Engineer: A tryptophan on a beta strand stands out at this site on the DUF3224 domain-containing protein from Geodermatophilaceae.

The target sequence is: MPQVEVPFEVTGWEPAPLELGEPGAVTFGRVGLRKTFSGPLTGTSVVSMTSAAVGEAPVGYVAVELVTGTLEGRTGSFVLQHTGVVDDGAPPPSGVVLPGTGTGELEGLRGTMTIAHGESGAVLTLDYDLP

The starting nanobody, numbered sequentially along its chain, is: QVQLVESGGGLVQAGGSLRLSCAASGRTFSILAMAWFRRAPGKEREFVAAINWSDGKTYYTDSVKGRFTISRDHAKNTVSLQMNSLRPEDTAVYYCAALSKDPLYGGFFDSWGQGTRVTVSA

Predicted complex (target, then binder):
């Protein structure tokens, strides 16, 4: 399986208010994000993310993300589904290419992914298979 | 983390104007958006305005549209709120907040200032 490490930047944010719960209860946030990818994958994405907090402390999120671009010379689009948990020793955010979502030259794309945010920036690691 | 310090609060008559400022320091490269919230006595903190840090797109709650303007200055790492046509119901403590690019903390403003008090007299 090919593996690529793809730098990305979060370039946009859309507020999405969510009014649930009583003071001191679990609350939910919803946000849209936009990303730009460079390297082995070039292109952009839009993200729909729902997250949870206890009080004001974020504890986790789920997201779906539509990527449009060129992956190692093949052009099309695909959807990532990914999630993260805020906890000591928790693994990094991770997810999958949703099967059946590949278009164009990416039809049939499958894979798994992780995201890291560090001092050198944000990186998507994608382990993928393409027929 | 980002540290945020507000200034510019005070007492003003209805119909007047006031400009709030918020200076950001620390890990400012991690800022995705900045916002102003306010808390009136006995009420929960409510959203006022936000600005996307990179492209400058702005968002306002309905009650302040046309009266308040949010802006940012990348060189000074500041966000400002110009408040015009002030009304007594705008009286509140105003808080500056920042939203992180890190998705684990996304969806919530995770850095907050101490607040600056705005009082609008009738």
């Amino acid at each position: 399986m090919p593996q690529v490490e793809v730098p990305f930047e979060v370039t946009g944010w859309e507020p999405a208010p969510l009014e649930l719960g009583e003071p001191g209860a679990v609350t939910f946030g919803r946000v849209g994000l936009r990303k730009t990818f460079s390297g082995p994958l070039t292109g952009t994405s839009v993200v729909s993310m729902t997250s949870a907090a206890v009080g004001e402390a974020p504890v986790g999120y789920v997201a779906v993300e539509l990527v449009t671009g060129t992956l190692e010379g093949r052009t099309g689009s695909f959807v990532l589904q990914h999630t993260g948990v805020v906890d000591d020793g928790a693994p990094p955010p991770s997810g999958v290419v949703l099967p059946g979502t590949g278009t164009g030259e990416l039809e049939g794309l499958r894979g798994t992914m992780t995201i890291a945010h560090g001092e050198s920036g944000a990186v998507l690691t994608l382990d993928y298979d393409l027929p | 983390q980002v540290q945020l310090v507000e200034s510019g609060g005070g007492l003003v008559q209805a119909g007047g104007s006031l400009r709030l400022s918020c200076a950001a320091s620390g890990r400012t490269f991690s800022i995705l958006a900045m916002a102003w919230f306010r808390r009136a006595p006995g009420k929960e903190r409510e959203f006022v305005a936000a600005i996307n840090w990179s492209d400058g797109k702005t968002y306002y709650t309905d009650s302040v549209k046309g009266r308040f303007t949010i802006s940012r200055d990348h060189a000074k790492n500041t966000v400002s709120l110009q408040m015009n046509s002030l009304r007594p119901e705008d009286t509140a403590v105003y808080y500056c907040a920042a939203l992180s690019k890190d998705p684990l903390y996304g969806g919530f403003f995770d850095s907050w200032g101490q607040g600056t008090r705005v009082t609008v007299s009738a």

Analyst: That is target Trp13, and all three of the binder's CDR loops touch it. Every structure and outcome here comes from computational prediction, not measurement.

Engineer: The first trial is Gly106→Pro in CDR3, where the glycine backbone hydrogen-bonds to target Ser51. What happens to binding?

Analyst: It likely goes up, making this the running best. Proline rests against target Met49, the pose shifts, and binder Arg39 gains a salt bridge to target Glu56. The ring may both stiffen the loop and supply nonpolar surface.

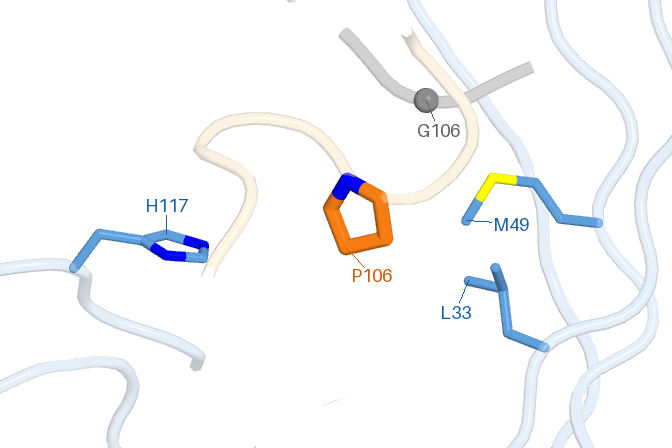
Gly106→Pro, with the old residue gray, the new one orange, and target Leu33, Met49 and His117 blue. The close-ups each come from a single predicted structure, whose polar contacts are dashed; the text goes by what most predictions agree on, which may be fewer bonds.

Engineer: Phe108 in CDR3 lies against target Ser51 and Pro58. Is the Phe108→Met variant a stronger binder?

Analyst: No, it's predicted to be weaker. Methionine keeps Pro58 but loses Ser51, perhaps because a flexible chain covers this patch less well than a flat ring.

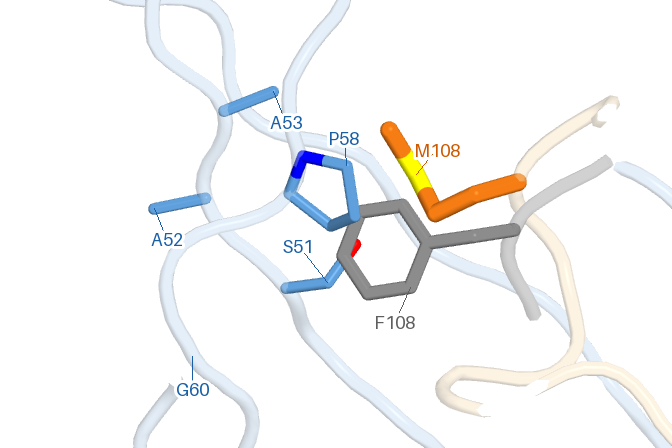
Phe108→Met beside target Ser51 and Pro58.

Engineer: Leu32 in CDR1 touches target Val10, Thr11 and Gly12. What does Leu32→Gly do to the strength of the complex?

Analyst: Nothing notable in the prediction, so leucine stays. Glycine only grazes Val10, but binder Phe47 now reaches target Trp13 and Pro15, which may compensate.

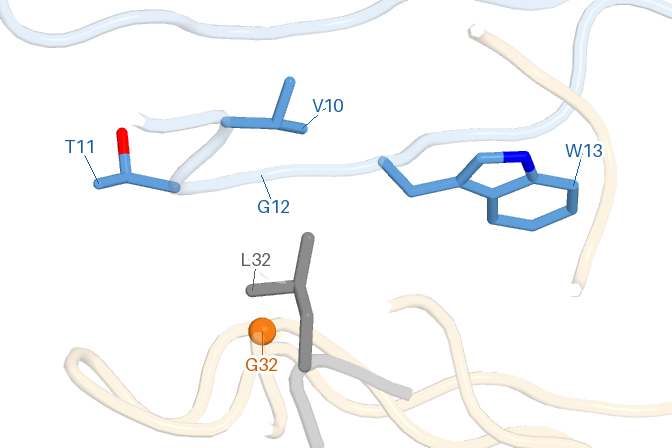
Leu32→Gly along target Val10 through Trp13.

Engineer: What happens to binding with Leu32→Asp, against those same three residues?

Analyst: It likely drops sharply. No reliable bound arrangement emerges, so there are no contacts to read. Burying a charge beside target Val10 could cost much more than simply removing the side chain.

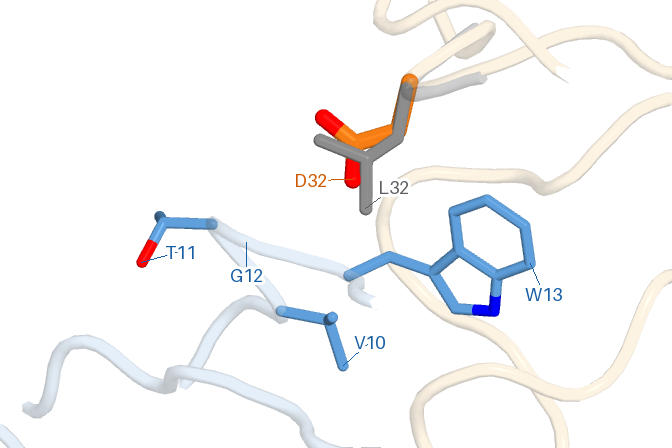
Leu32→Asp laid onto the earlier design's pose, with target Val10 through Trp13.

Engineer: Phe109 in CDR3 sits against target Trp13. Is the Phe109→Leu variant a stronger binder?

Analyst: No, it's expected to be far weaker, and its placement on the target is uncertain. Leucine is still hydrophobic, so the ring's size or shape probably matters beside the tryptophan.

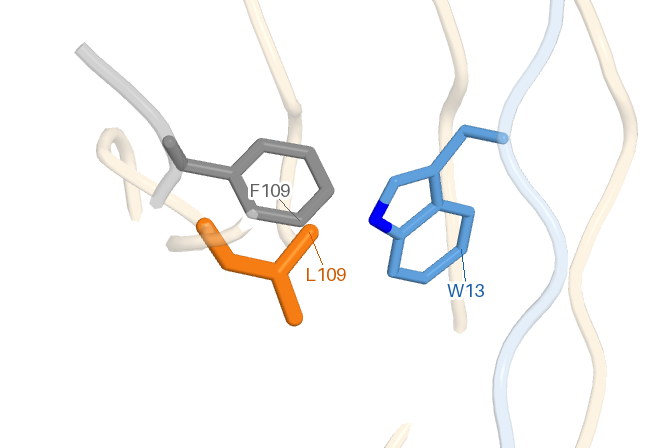
Phe109→Leu beside target Trp13.

Engineer: Back at the ring covering target Ser51 and Pro58, what does Phe108→Val do to the complex?

Analyst: Weakens it, as modelled. Valine touches only Pro58 and seems too short to span the patch.

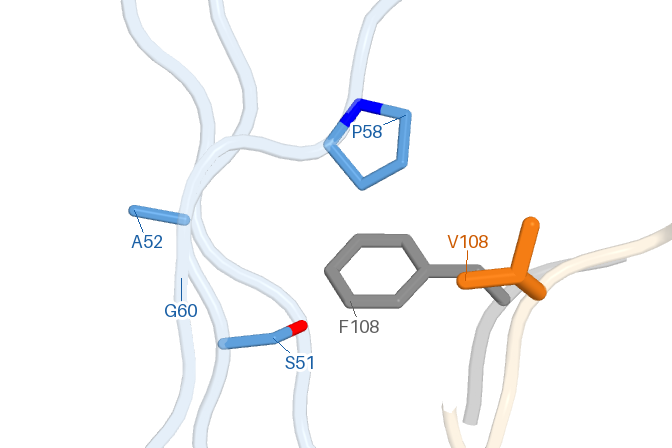
Phe108→Val near target Ser51, Ala52, Pro58 and Gly60.

Engineer: What happens to binding with Phe108→Leu, facing the same pair?

Analyst: It likely goes down. Leucine keeps both contacts, yet binder Asp102 loses its hold on target Gly121 and Ala122. The ring may help position the rest of CDR3.

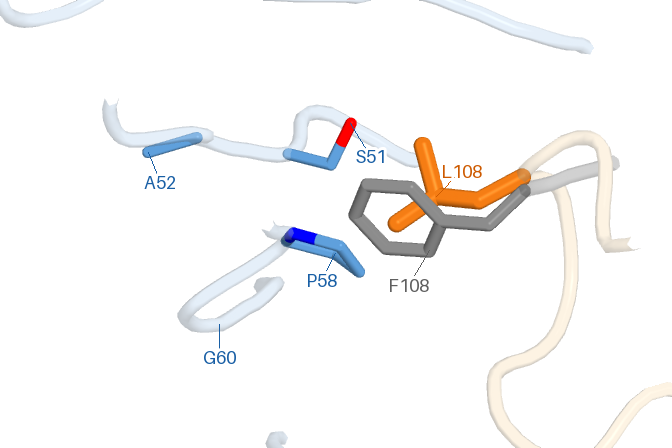
Phe108→Leu near target Ser51 and Pro58.

Engineer: Asp102 in CDR3 touches target Gly121 and Ala122, hydrogen-bonding to His117 and the Ala122 backbone. Is the Asp102→Tyr variant a stronger binder?

Analyst: Yes, it's predicted to be stronger, and it joins Pro106 in the running best. Tyrosine lies against target Glu9 and Gly121 and hydrogen-bonds to Glu9, while its backbone bonds to His117. A neutral hydrogen-bond donor plausibly suits that glutamate better than another acid does.

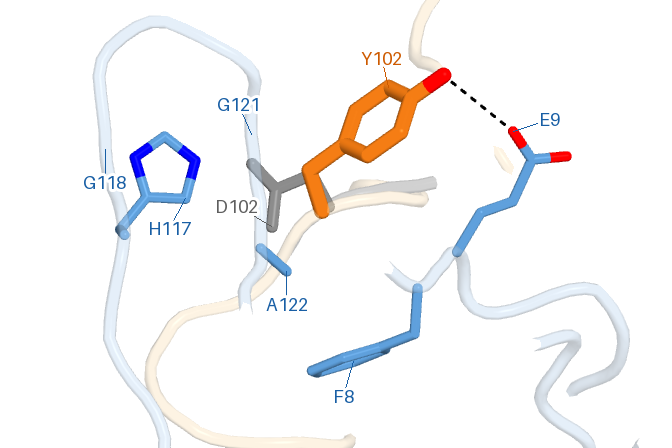
Asp102→Tyr among target Glu9, His117, Gly121 and Ala122.

Engineer: Tyr59 in CDR2 leans on target Trp13 and Pro15. What does Tyr59→Arg do to the strength of the complex?

Analyst: It's computed to weaken it. Arginine touches Pro15 and bonds to its backbone but leaves Trp13, as do binder Leu32 and Asn52. The new bond probably cannot repay the lost contact with the tryptophan.

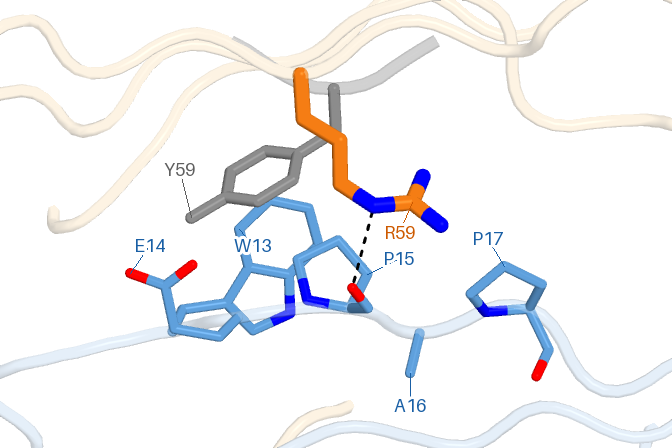
Tyr59→Arg beside target Trp13, Glu14 and Pro15.

Engineer: In the running best, Leu32 spans target Val10 through Trp13. What happens to binding in the Leu32→Phe variant?

Analyst: It likely falls. Phenylalanine touches the same residues, but binder Ala33 loses contact with Trp13, and binder Asn52 loses its bond to that residue's backbone. The extra bulk may displace its neighbors.

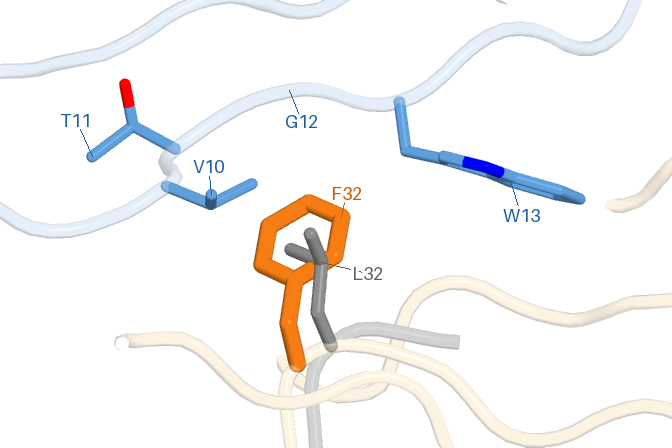
Leu32→Phe along target Val10 through Trp13.

Engineer: Next door in CDR1, Ala33 touches target Trp13. Is the Ala33→Val variant a stronger binder?

Analyst: Yes, by prediction, so the substitution carries forward. Valine also meets Trp13, and its two additional carbons probably fill the space more snugly, although binder Leu32 gives up its own contact there.

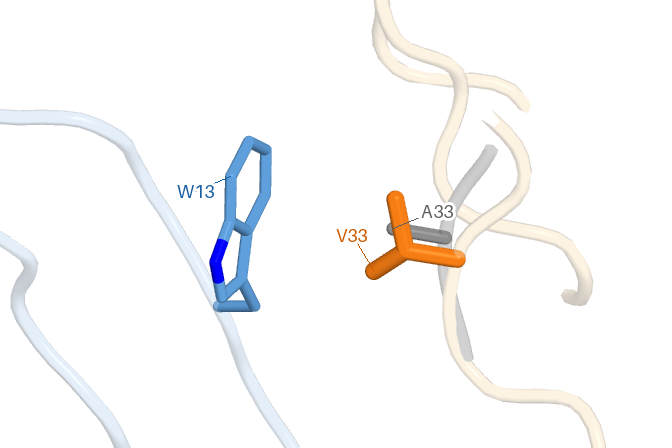
Ala33→Val beside target Trp13.

Engineer: Binder Tyr102 engages target Glu9, Gly121 and His117. What does Tyr102→Lys do to the complex?

Analyst: Weakens it greatly, according to the prediction. Lysine forms a salt bridge with Glu9 and bonds to the backbone of target Ser120, but binder Pro106 and Phe108 both lose target Tyr61. An exposed charge pair may be poor payment for lost packing, though the contacts don't fully explain so large a drop.

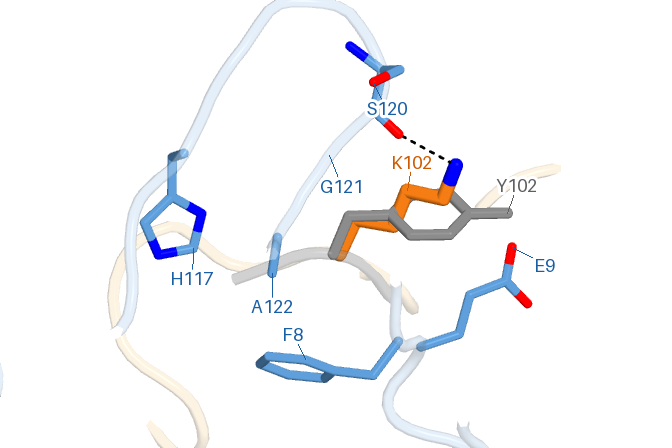
Tyr102→Lys among target Glu9, His117, Ser120 and Gly121.

Engineer: Leu104 in CDR3 nestles against target Pro93, Ile115 and Ala116. What happens to binding with Leu104→Tyr?

Analyst: It likely stays put, and leucine is retained. Tyrosine keeps Pro93 and Ala116 and exchanges Ile115 for target Pro92 and His117, apparently an even trade.

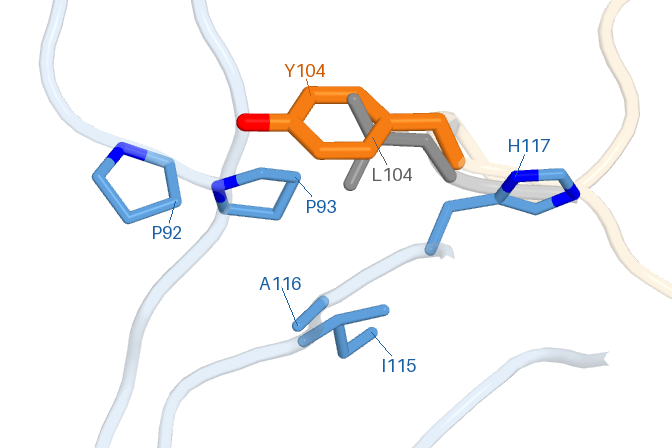
Leu104→Tyr near target Pro92, Pro93 and Ile115 through His117.

Engineer: Pro103 in CDR3 rests on target Val10. Is the Pro103→Ser variant a stronger binder?

Analyst: Yes, it's modelled as stronger and becomes the running best. Serine hardly reaches Val10, but binder Lys101 gains a salt bridge to target Glu9 as binder Tyr102 loses its hydrogen bond there. Removing proline's constraint may let the loop settle more favorably.

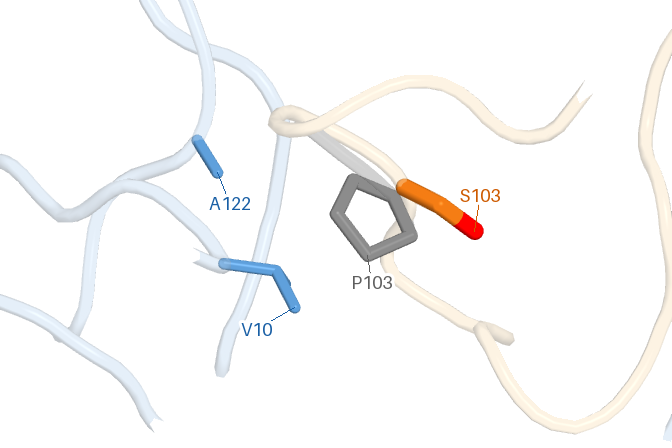
Pro103→Ser near target Val10 and Ala122.

Engineer: Binder Phe108 now covers target Ser51, Ala52, Pro58 and Gly60. What does Phe108→Thr do to the strength of the complex?

Analyst: It's expected to weaken it severely. Threonine retains only Pro58, and binder Arg45 loses a backbone hydrogen bond to target Glu56. A small, polar side chain presumably leaves much of the patch uncovered.

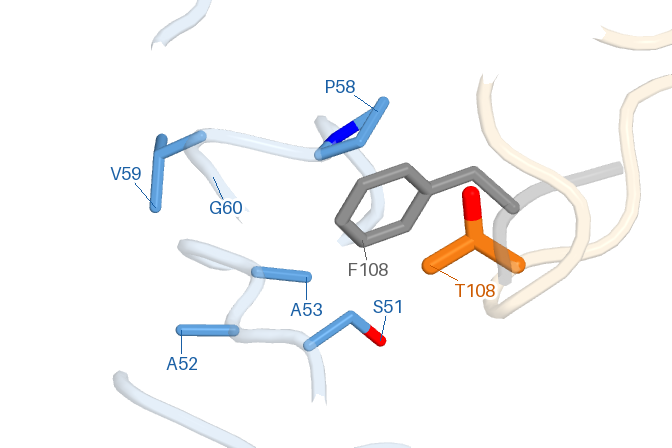
Phe108→Thr near target Ser51, Ala52, Pro58 and Gly60.

Engineer: Which design comes out best overall?

Analyst: The Ala33→Val/Asp102→Tyr/Pro103→Ser/Gly106→Pro variant, predicted to bind far better than the start.

Its sequence is: QVQLVESGGGLVQAGGSLRLSCAASGRTFSILVMAWFRRAPGKEREFVAAINWSDGKTYYTDSVKGRFTISRDHAKNTVSLQMNSLRPEDTAVYYCAALSKYSLYPGFFDSWGQGTRVTVSA

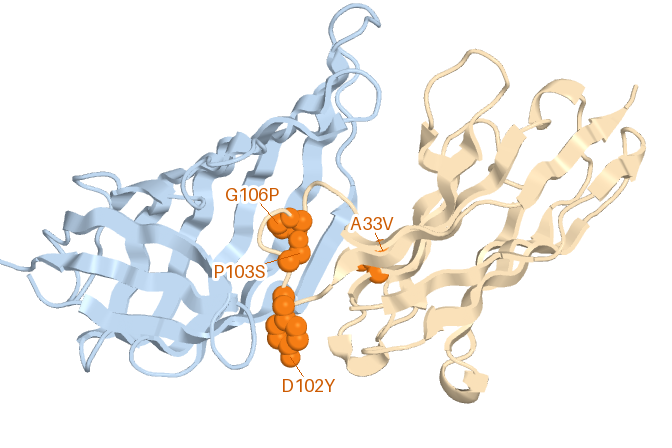
The whole final complex, with the target pale blue, the binder pale orange, and side chains differing from the start as orange spheres.

Engineer: So what does this target want from a binder?

Analyst: The predictions favor close hydrophobic packing around target Trp13, with valine at binder position 33, tyrosine at 59 and phenylalanine at 109. They also favor phenylalanine at 108 over target Ser51 and Pro58, and proline at 106 against target Met49. Near target Glu9, they prefer tyrosine at 102 and serine at 103, which may help binder Lys101 reach the acid. The binder's framework Arg39 and Arg45 pair with target Glu56, though no trial tests them.

There is some latitude at binder position 104, which accepts leucine or tyrosine, and at 32, which accepts leucine or glycine. The predictions argue against aspartate or phenylalanine at 32, lysine at 102, and giving up the aromatic rings at 59, 108 and 109.